A tryptophan on a β-strand, one of several on the same surface, marked the site that this antibody Fv was modelled against. The target was a bacterial DUF3892 domain-containing protein. Every structure, and every verdict on whether binding rose, fell or held, came from computation rather than measurement.

Here was the target: MADFCITAVKYDKEHDRIAWVQAREELGRDKVGPWRWVSRVFAVDLIRMGKASFQTRTQDRNGNWVKGAPVVVYADKFLTTEGNRTERDNLGELPEVS

And here was the starting Fv: VH: EVQLVESGAEVKKPGSSVKVSCMASGGSFNNDEYSWVRQAPGQGLEWMGGIIPIIDAENYAQKFQGRVTITADASTSTVYMELSSLRSEDTAVYYCAREGQEEFSPGNGDAMNVWGQGTTVTVSS VL: QSALTQPASLSGSPGQSITISCSGSSSIIGNLYDLSWYQQHPGKAPKLIIYDVSDRPSGVSDRLSGSKSGTTASLTISGLQAEDEADYYCSSLAGLDHRVFGGGTKLTVL

Co-folded model of the target and the binder:
């Protein structure tokens, strides 16, 4: 089980890179803690240093947090999901904020 | 303990603009969400929009889109709401509110757990 | 027209229980899983009393409880007291980034 989940993203102005991720603590039994916005760069550092693990989650219509995929770092800088081998940030269909 | 202190009452003429400030104290400013909610005399609460300062994300109710601008200044821990093209129906108390993240149990929703005292804006012709 | 519908007024006697309803229209996303309740006394700012349908902030009496069924949420106040006389508002997300309030309920304690 991951230490944190990512539940939303904000891209940079050009919509080229994820600039921020909305992180929540994994509390077990599909419960999550309150959100914090964390820079992509810091999340990448934590993953690369082996200091924290992340997975995605989305909410269903009843507000249940549905487990997504493990988050990995590709090419030392891209946040992506396990099995995705593109040089681009890509955390699936998470909500975006503007 | 987080507190929100708003600027003083305003009297404005139709067609002008008003800018209300909301200074946060006693907490982390940037990684919170701040909302503006107004209440016309004898009426209910009406959400106008909000901002998350650290990511510079803003959202506005459709009714106010194009007339309201919400900004934040991290150096002073202050959120601003500017409403333009004022009309008599904009006479109201304007509240700022904070959606606290660190004080809630694990859960799904954000709720406005800290409120400013309200700023009365009167638009008179 | 609010996407959340509340009765305009309700009354009860000291010691009784009363329930305030909040019903979501089709514009509400989800089944009110994020529903919150606010109490407002005359001349004062609103105060959060319930979040996430049924959770109470620290310092809020356990006489106040929340629940929901489908797209209708309920606030129940048991052991009604004079200080419960106030306006009550529910609030929830209407779209991804839009929050709405119900029209409010004036509760009178007779």
């Amino acid at each position: 089980m991951a230490d944190f989940c990512i539940t939303a993203v904000k891209y940079d102005k050009e919509h080229d890179r994820i600039a921020w991720v909305q992180a929540r603590e994994e509390l077990g039994r599909d419960k999550v803690g309150p959100w914090r916005w964390v820079s992509r760069v810091f999340a990448v550092d934590l993953i690369r240093m082996g200091k924290a693990s992340f997975q995605t989650r989305t909410q269903d219509r009843n507000g249940n947090w549905v487990k997504g995929a493990p988050v990995v770092v590709y090419a030392d800088k891209f946040l992506t999901t396990e099995g995705n081998r593109t040089e681009r940030d890509n955390l699936g269909e998470l909500p975006e904020v503007s | 303990e987080v507190q929100l202190v708003e600027s003083g009452a305003e009297v404005k003429k139709p067609g002008s603009s008003v800018k209300v400030s909301c200074m946060a104290s006693g907490g982390s400013f940037n990684n919170d969400e701040y909302s503006w909610v107004r209440q016309a005399p004898g009426q209910g609460l009406e959400w106008m929009g909000g901002i998350i300062p650290i990511i510079d994300a803003e959202n506005y109710a459709q009714k106010f889109q194009g007339r309201v601008t919400i900004t934040a200044d991290a150096s002073t821990s202050t959120v601003y709401m500017e409403l333009s093209s004022l009309r008599s129906e904009d006479t109201a108390v304007y509240y700022c509110a904070r959606e606290g993240q660190e004080e809630f149990s694990p859960g799904n929703g954000d709720a406005m757990n800290v409120w400013g005292q309200g700023t009365t804006v009167t638009v008179s012709s | 027209q609010s996407a959340l519908t509340q009765p305009a007024s309700l009354s009860g006697s000291p010691g009784q229980s009363i329930t305030i309803s909040c019903s979501g229209s089709s514009s509400i996303i989800g089944n009110l899983y994020d529903l919150s309740w606010y109490q407002q006394h005359p001349g004062k700012a609103p105060k959060l009393i319930i979040y996430d349908v049924s959770d109470r902030p620290s310092g809020v009496s356990d006489r106040l409880s929340g629940s929901k069924s489908g797209t209708t949420a309920s606030l129940t106040i048991s052991g009604l007291q004079a200080e419960d006389e106030a306006d009550y508002y529910c609030s929830s997300l209407a779209g991804l980034d839009h929050r709405v309030f119900g029209g409010g309920t004036k509760l009178t304690v007779l």

Numbering ran sequentially along each chain. I will mark antibody residues VH or VL, so unmarked ones, like that tryptophan, W37, are the target's. Each candidate was made from the template, the best design up to that point.

We began in CDR-H2, where the VH A57S variant showed improved predicted binding and became the template. Alanine and serine alike only grazed K10, V97 and S98. A hydroxyl may have suited that partly polar edge, but no new contact explained the gain.

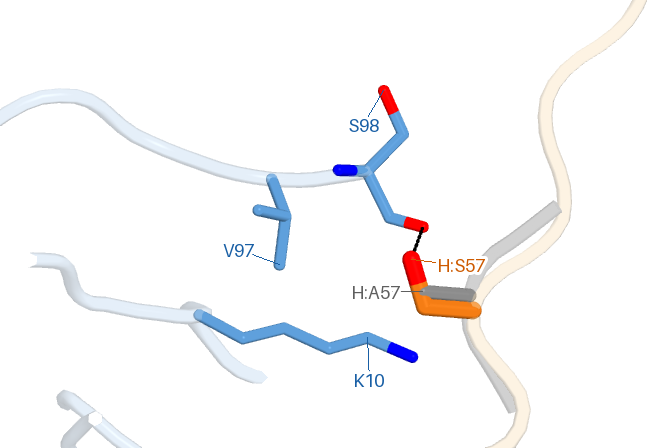
VH A57S beside target K10, V97 and S98, with the old side chain gray, the new one orange and target residues blue. In every panel, a dashed line is a polar contact in that particular model; only those that persist from model to model count as bonds in the text.

The modeled complex suggested that VL Y33H loosened binding. This CDR-L1 tyrosine had hydrogen-bonded to Q59 and rested against Q59, R61, N62 and G63. Histidine kept the bond but packed only against G63, and VL N31 lost its hydrogen bonds to R61. The smaller ring probably covered too little of this turn.

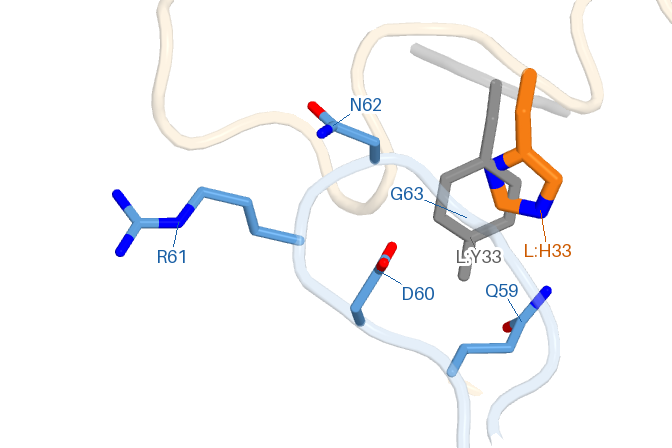
VL Y33H with target residues Q59 through G63.

With VH D32N/E99I/P106L in place, predicted binding was stronger than for the template, and all three replacements were carried forward. VH residue 32 still skimmed W35, VH 99 had no stable target partner, and VH 106 stayed at the fringe of L27, K31 and V32. The new hydrogen bonds appeared elsewhere in CDR-H3, from the backbone of VH N108 to R24 and of VH G109 to W35. Perhaps the loop had settled better, though no single replacement could take the credit.

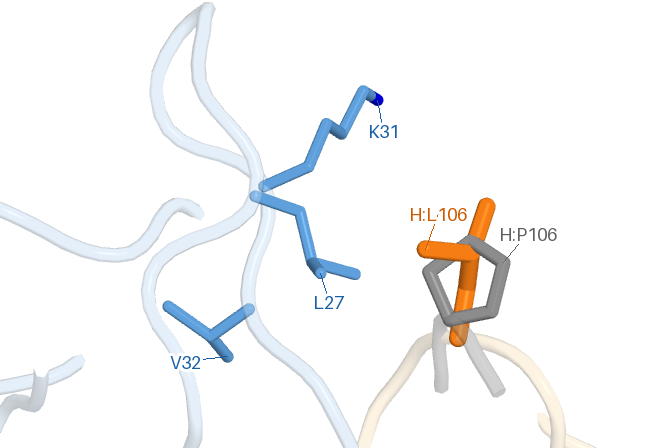
VH P106L near target L27, K31 and V32.

With VL G30E, computed affinity fell. Glutamate might have paired with R61, but like glycine it merely brushed it. Meanwhile VL Y33 came away from R61, and VH G109 lost its bond to W35. CDR-L1 may have depended on glycine's backbone freedom.

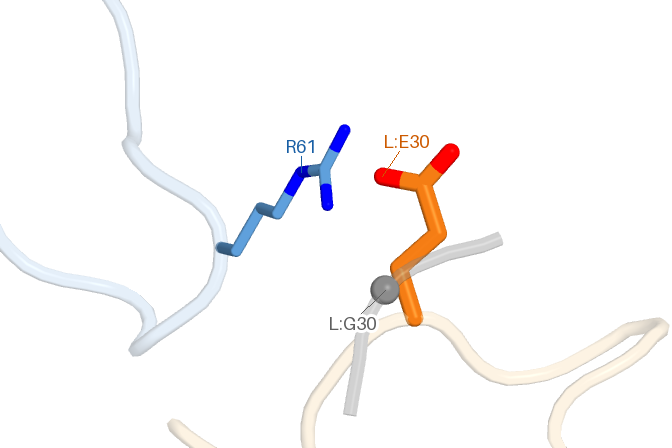
VL G30E next to target R61.

VL I28V was tried, and binding dropped, per the model. Neither side chain held a lasting contact with the target, yet the same two contacts disappeared, VL Y33 with R61 and VH G109 with W35. Removing one carbon presumably acted indirectly, through the loop's support.

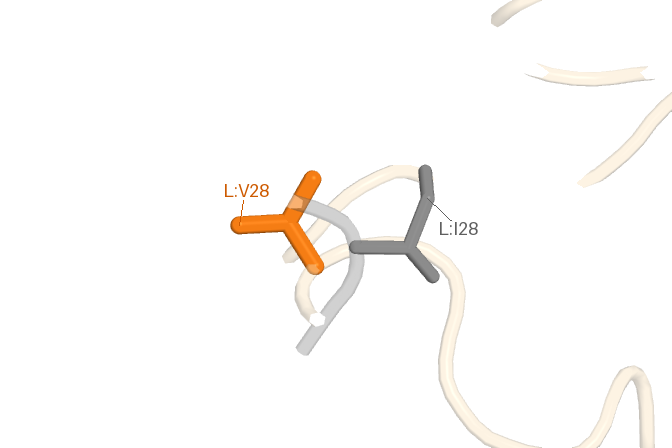
VL I28V, with no target residue close enough to draw.

The VH I55Y variant showed sharply reduced predicted binding. The isoleucine had nestled against K10, W20 and W37 while its backbone hydrogen-bonded to K10. With tyrosine, the Fv could not be placed reliably, so there were no new contacts to read. A long aromatic side chain was plausibly too bulky beside two tryptophans.

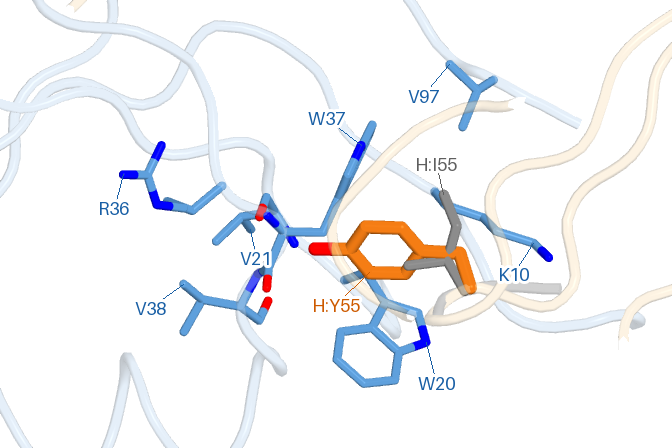
VH I55Y, laid onto the template's pose, among target residues including K10, W20 and W37.

For VH I55Y/G107Y, the model suggested far looser binding than the template's. Again no trustworthy pose emerged. VH G107 had offered a backbone hydrogen bond to R24, but the tyrosine at VH 55 had done comparable harm alone, so the second tyrosine's effect remained unknown.

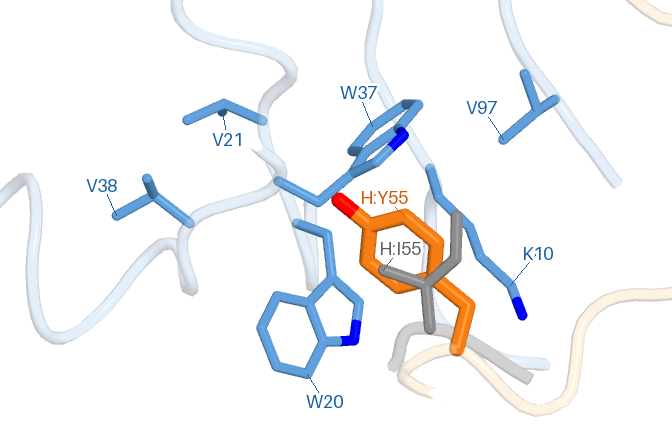
VH I55Y from this pair, laid onto the template's pose near target K10, W20 and W37.

With VH Q101Y/L106I in place, predicted binding was much weaker. The glutamine had lain against P34 and W35, hydrogen-bonding to both the backbone and side chain of W35. Tyrosine leaned on P34 and R36 and made neither bond, while the isoleucine gave up the leucine's faint contacts. Releasing W35 was a likely cost, although the replacements were not separated.

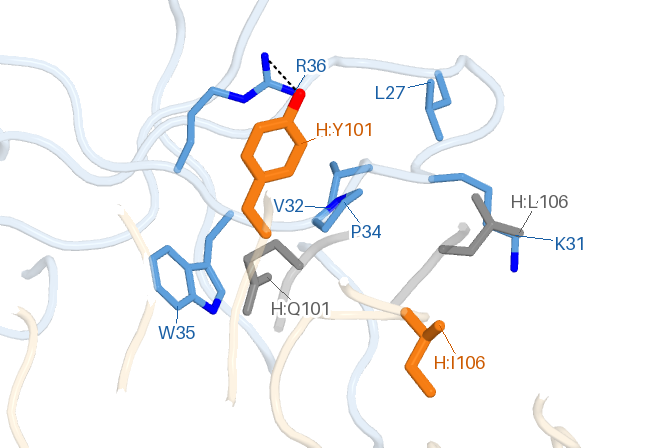
VH Q101Y/L106I with target L27, K31, V32, P34, W35 and R36.

With VH G109A and VL G30R/Y33K, modelled affinity fell. Alanine lost the backbone bond to W35, arginine put a positive charge near R61, and lysine kept only G63 of the tyrosine's partners. VH G107 gained a backbone bond with V32, but VH N108 lost its bond to R24. Repulsion and lost contacts could both have contributed, though charge alone could not explain VL 30, where glutamate had also fared poorly.

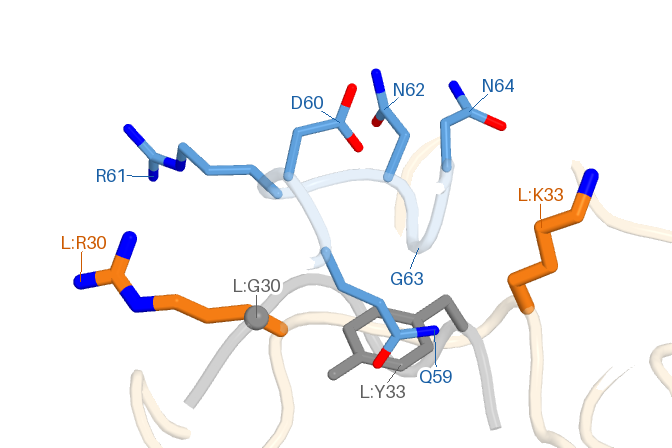
VL G30R/Y33K along target residues Q59 through N64.

VH D110Y was tried with VL G95K; binding rose, per the model, and this candidate became the template. The aspartate had hardly reached W35, whereas tyrosine lay against Q59 and hydrogen-bonded to it. VH N108 gained packing and a hydrogen bond with W65, and VH I52 settled against W37. VL 95 made no persistent contact as either residue. The visible gains were in VH, but an indirect role for the lysine remained possible.

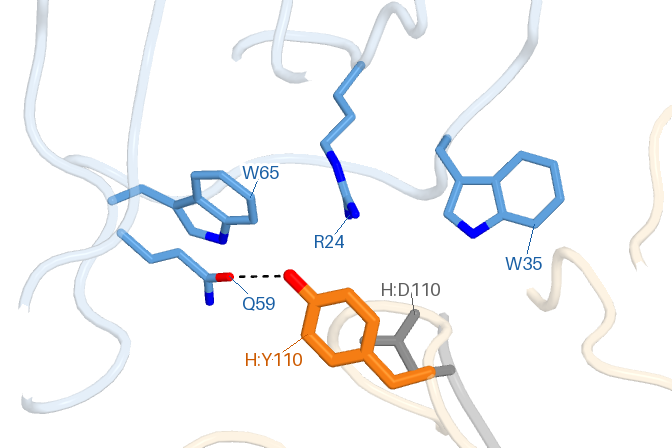
VH D110Y amid target R24, W35, Q59 and W65.

The VH I55S variant showed greatly reduced predicted binding, with no dependable pose. Serine could in principle have kept the backbone bond to K10, but it offered little nonpolar surface to W20 and W37. Since a larger and a smaller side chain had both failed, this spot appeared to need isoleucine's shape and hydrophobicity.

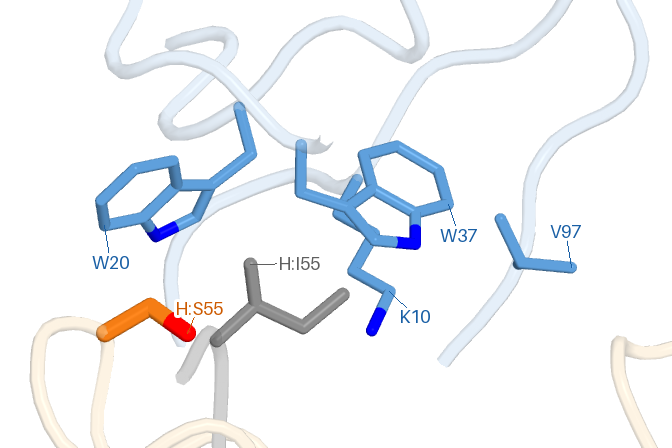
VH I55S facing target K10, W20, W37 and V97.

Modelling suggested that VH N31K/G109K with VL Y33F loosened binding severely, and it left the pose uncertain. In the template, VH N31 had packed against R36 and W37 and bonded to the W37 backbone, VH G109 had bonded to W35, and VL Y33 had covered Q59 and G63. Two lysines may have been unwelcome on an arginine-bearing surface, but the blame could not be divided.

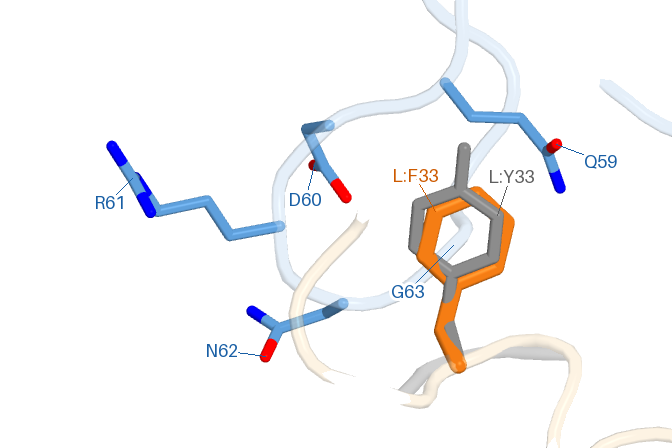
VL Y33F, laid onto the template's pose beside target Q59 through G63.

With VH N32L/D56N/E102R in place, expected binding was about the same, so the template stood. VH 32 still just grazed W35. VH 56 kept its bond to K10, which ran through the backbone and so needed no particular side chain. VH E102 had formed a salt bridge with R36 in the starting Fv, but by now had no stable partner, and arginine found none either.

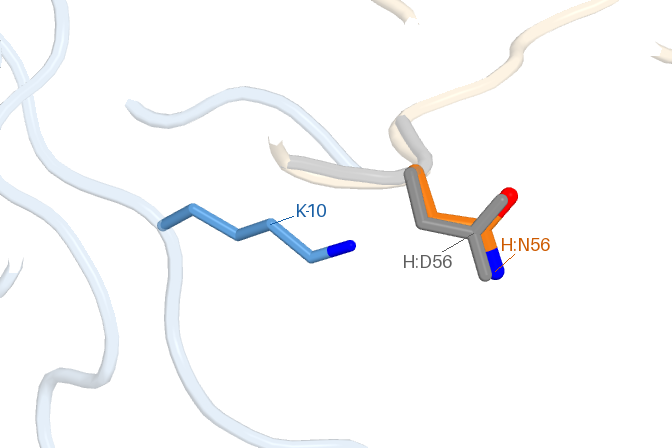
VH D56N next to target K10.

With VH E102Y, computed affinity stayed where it was, and the replacement was not kept. The ring gained packing against R36, while VL D97 lost a hydrogen bond to S98. The two changes may have cancelled.

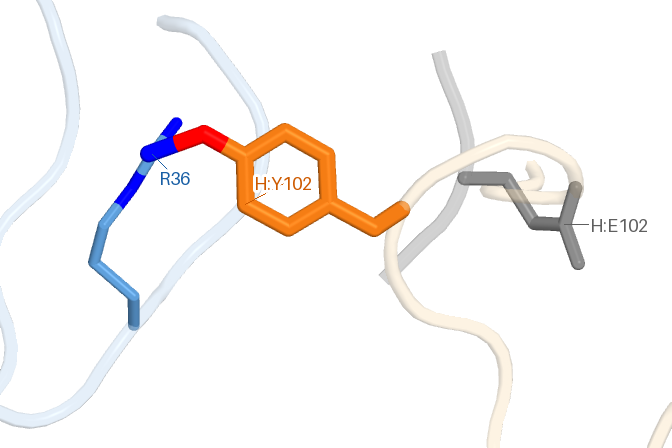
VH E102Y alongside target R36.

VH N32T/Y110L was tried; binding held steady, per the model, and the template was retained. Threonine skimmed W35 as asparagine had, but leucine lost both the hydrogen bond and the packing with Q59. The contacts did not explain that tolerance, which cautioned against crediting the earlier gain to the tyrosine's hold on Q59.

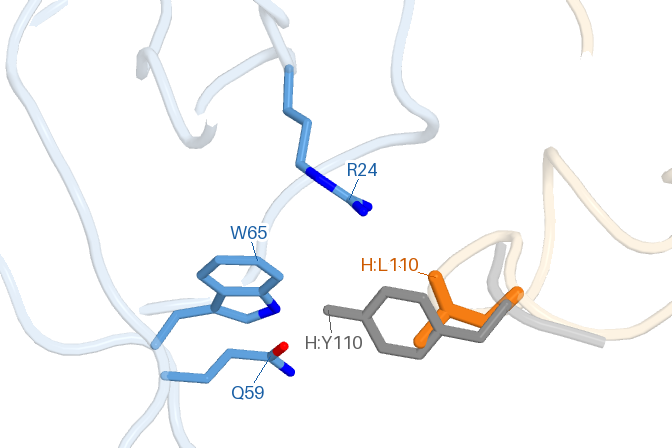
VH Y110L near target R24, Q59 and W65.

The VH N31R/G109L variant showed much poorer predicted binding. Arginine only brushed W35 and W37, surrendering the asparagine's packing and its bond to the W37 backbone. Leucine preserved the backbone bond to W35. Its neighbors shifted, however: VH N108 lost its bonds to R24 and W65, and VH Y110 traded its Q59 bond for packing against W35. Either replacement could have been responsible.

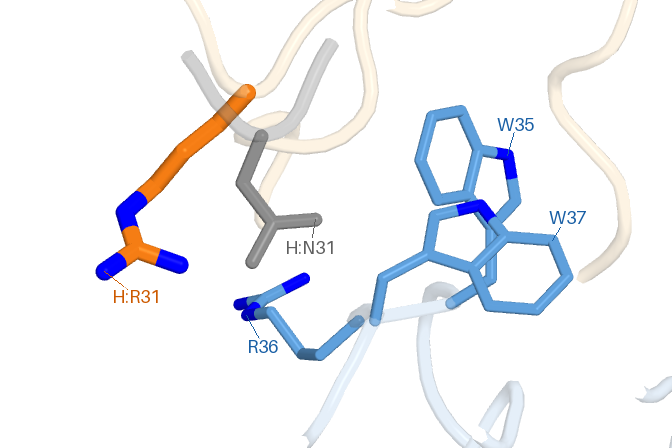
VH N31R by target W35, R36 and W37.

The modeled complex suggested that VH D56Y/Q101Y with VL D97K loosened binding greatly. VH 56 again kept its backbone bond to K10. VH Q101 no longer had a steady partner, and its replacement reached P34, while VH Y110 lost its packing with Q59. The clearest loss was in CDR-L3, where the aspartate had rested on V97 and bonded to the backbone and side chain of S98, whereas lysine scarcely reached E96. That probably mattered, though it was not tested alone.

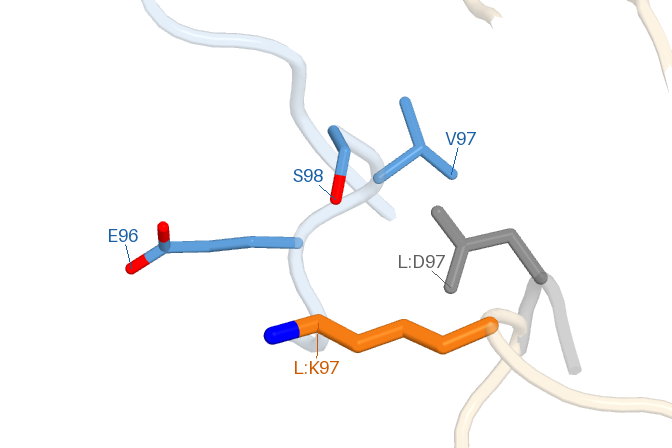
VL D97K with target E96, V97 and S98.

With VH N31W/I54M/Q101D in place, predicted binding was far weaker. Tryptophan made only glancing contact with W35 and W37, losing the bond to the W37 backbone. Methionine grazed just W20 where isoleucine had also grazed W37, and VH 101 remained unengaged. VH Y110 exchanged Q59 for bonds to Q22 and R24, and VH N108 lost its packing with W65. Bulk at VH 31 was again a suspect, without proof.

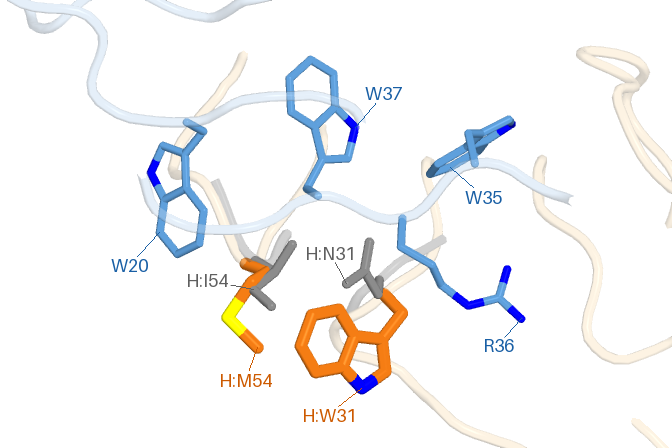
VH N31W/I54M against target W20, W35, R36 and W37.

The best design therefore carried VH D32N/A57S/E99I/P106L/D110Y and VL G95K. It was predicted to bind far better than the starting Fv, with a confidently modelled interface.

Its sequence was: VH: EVQLVESGAEVKKPGSSVKVSCMASGGSFNNNEYSWVRQAPGQGLEWMGGIIPIIDSENYAQKFQGRVTITADASTSTVYMELSSLRSEDTAVYYCARIGQEEFSLGNGYAMNVWGQGTTVTVSS VL: QSALTQPASLSGSPGQSITISCSGSSSIIGNLYDLSWYQQHPGKAPKLIIYDVSDRPSGVSDRLSGSKSGTTASLTISGLQAEDEADYYCSSLAKLDHRVFGGGTKLTVL

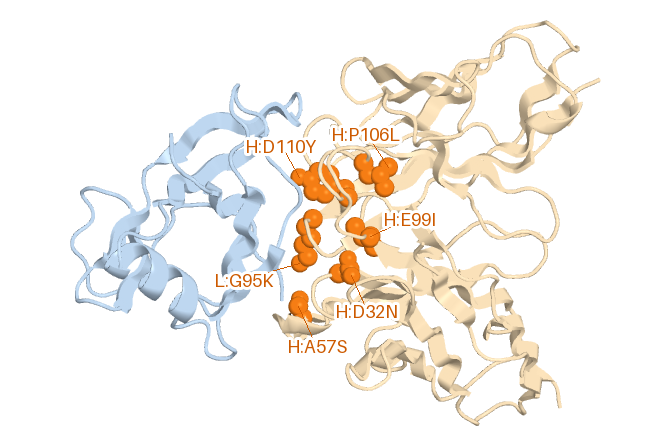
The whole final complex, with the target pale blue, the binder pale orange and side chains that differ from the start as orange spheres.

So what did this target want? Most clearly, the predictions favored a branched, hydrophobic isoleucine at VH 55 against K10, W20 and W37, over both tyrosine and serine. They also favored tyrosine over histidine at VL 33, across Q59 and G63. Evidence from combined replacements pointed to a compact asparagine at VH 31 for the W37 backbone and an aspartate at VL 97 for S98. In CDR-H3, the favored arrangement had VH N108 bonding to R24 and W65 and a glycine at VH 109 bonding to W35. Further packing came from VH E33 on W35, VH I52 on W37, VL N31 on R61, and VL L96 on P95 and V97.

The predictions left room for variety at VH 32, 56 and 102, and accepted leucine as well as tyrosine at VH 110. They went against candidates that put large side chains at VH 31, enlarged VH G109 or replaced VH Q101, and against the changes tried at VL I28 and VL G30, where residues with little or no target contact still seemed to hold their loop in shape.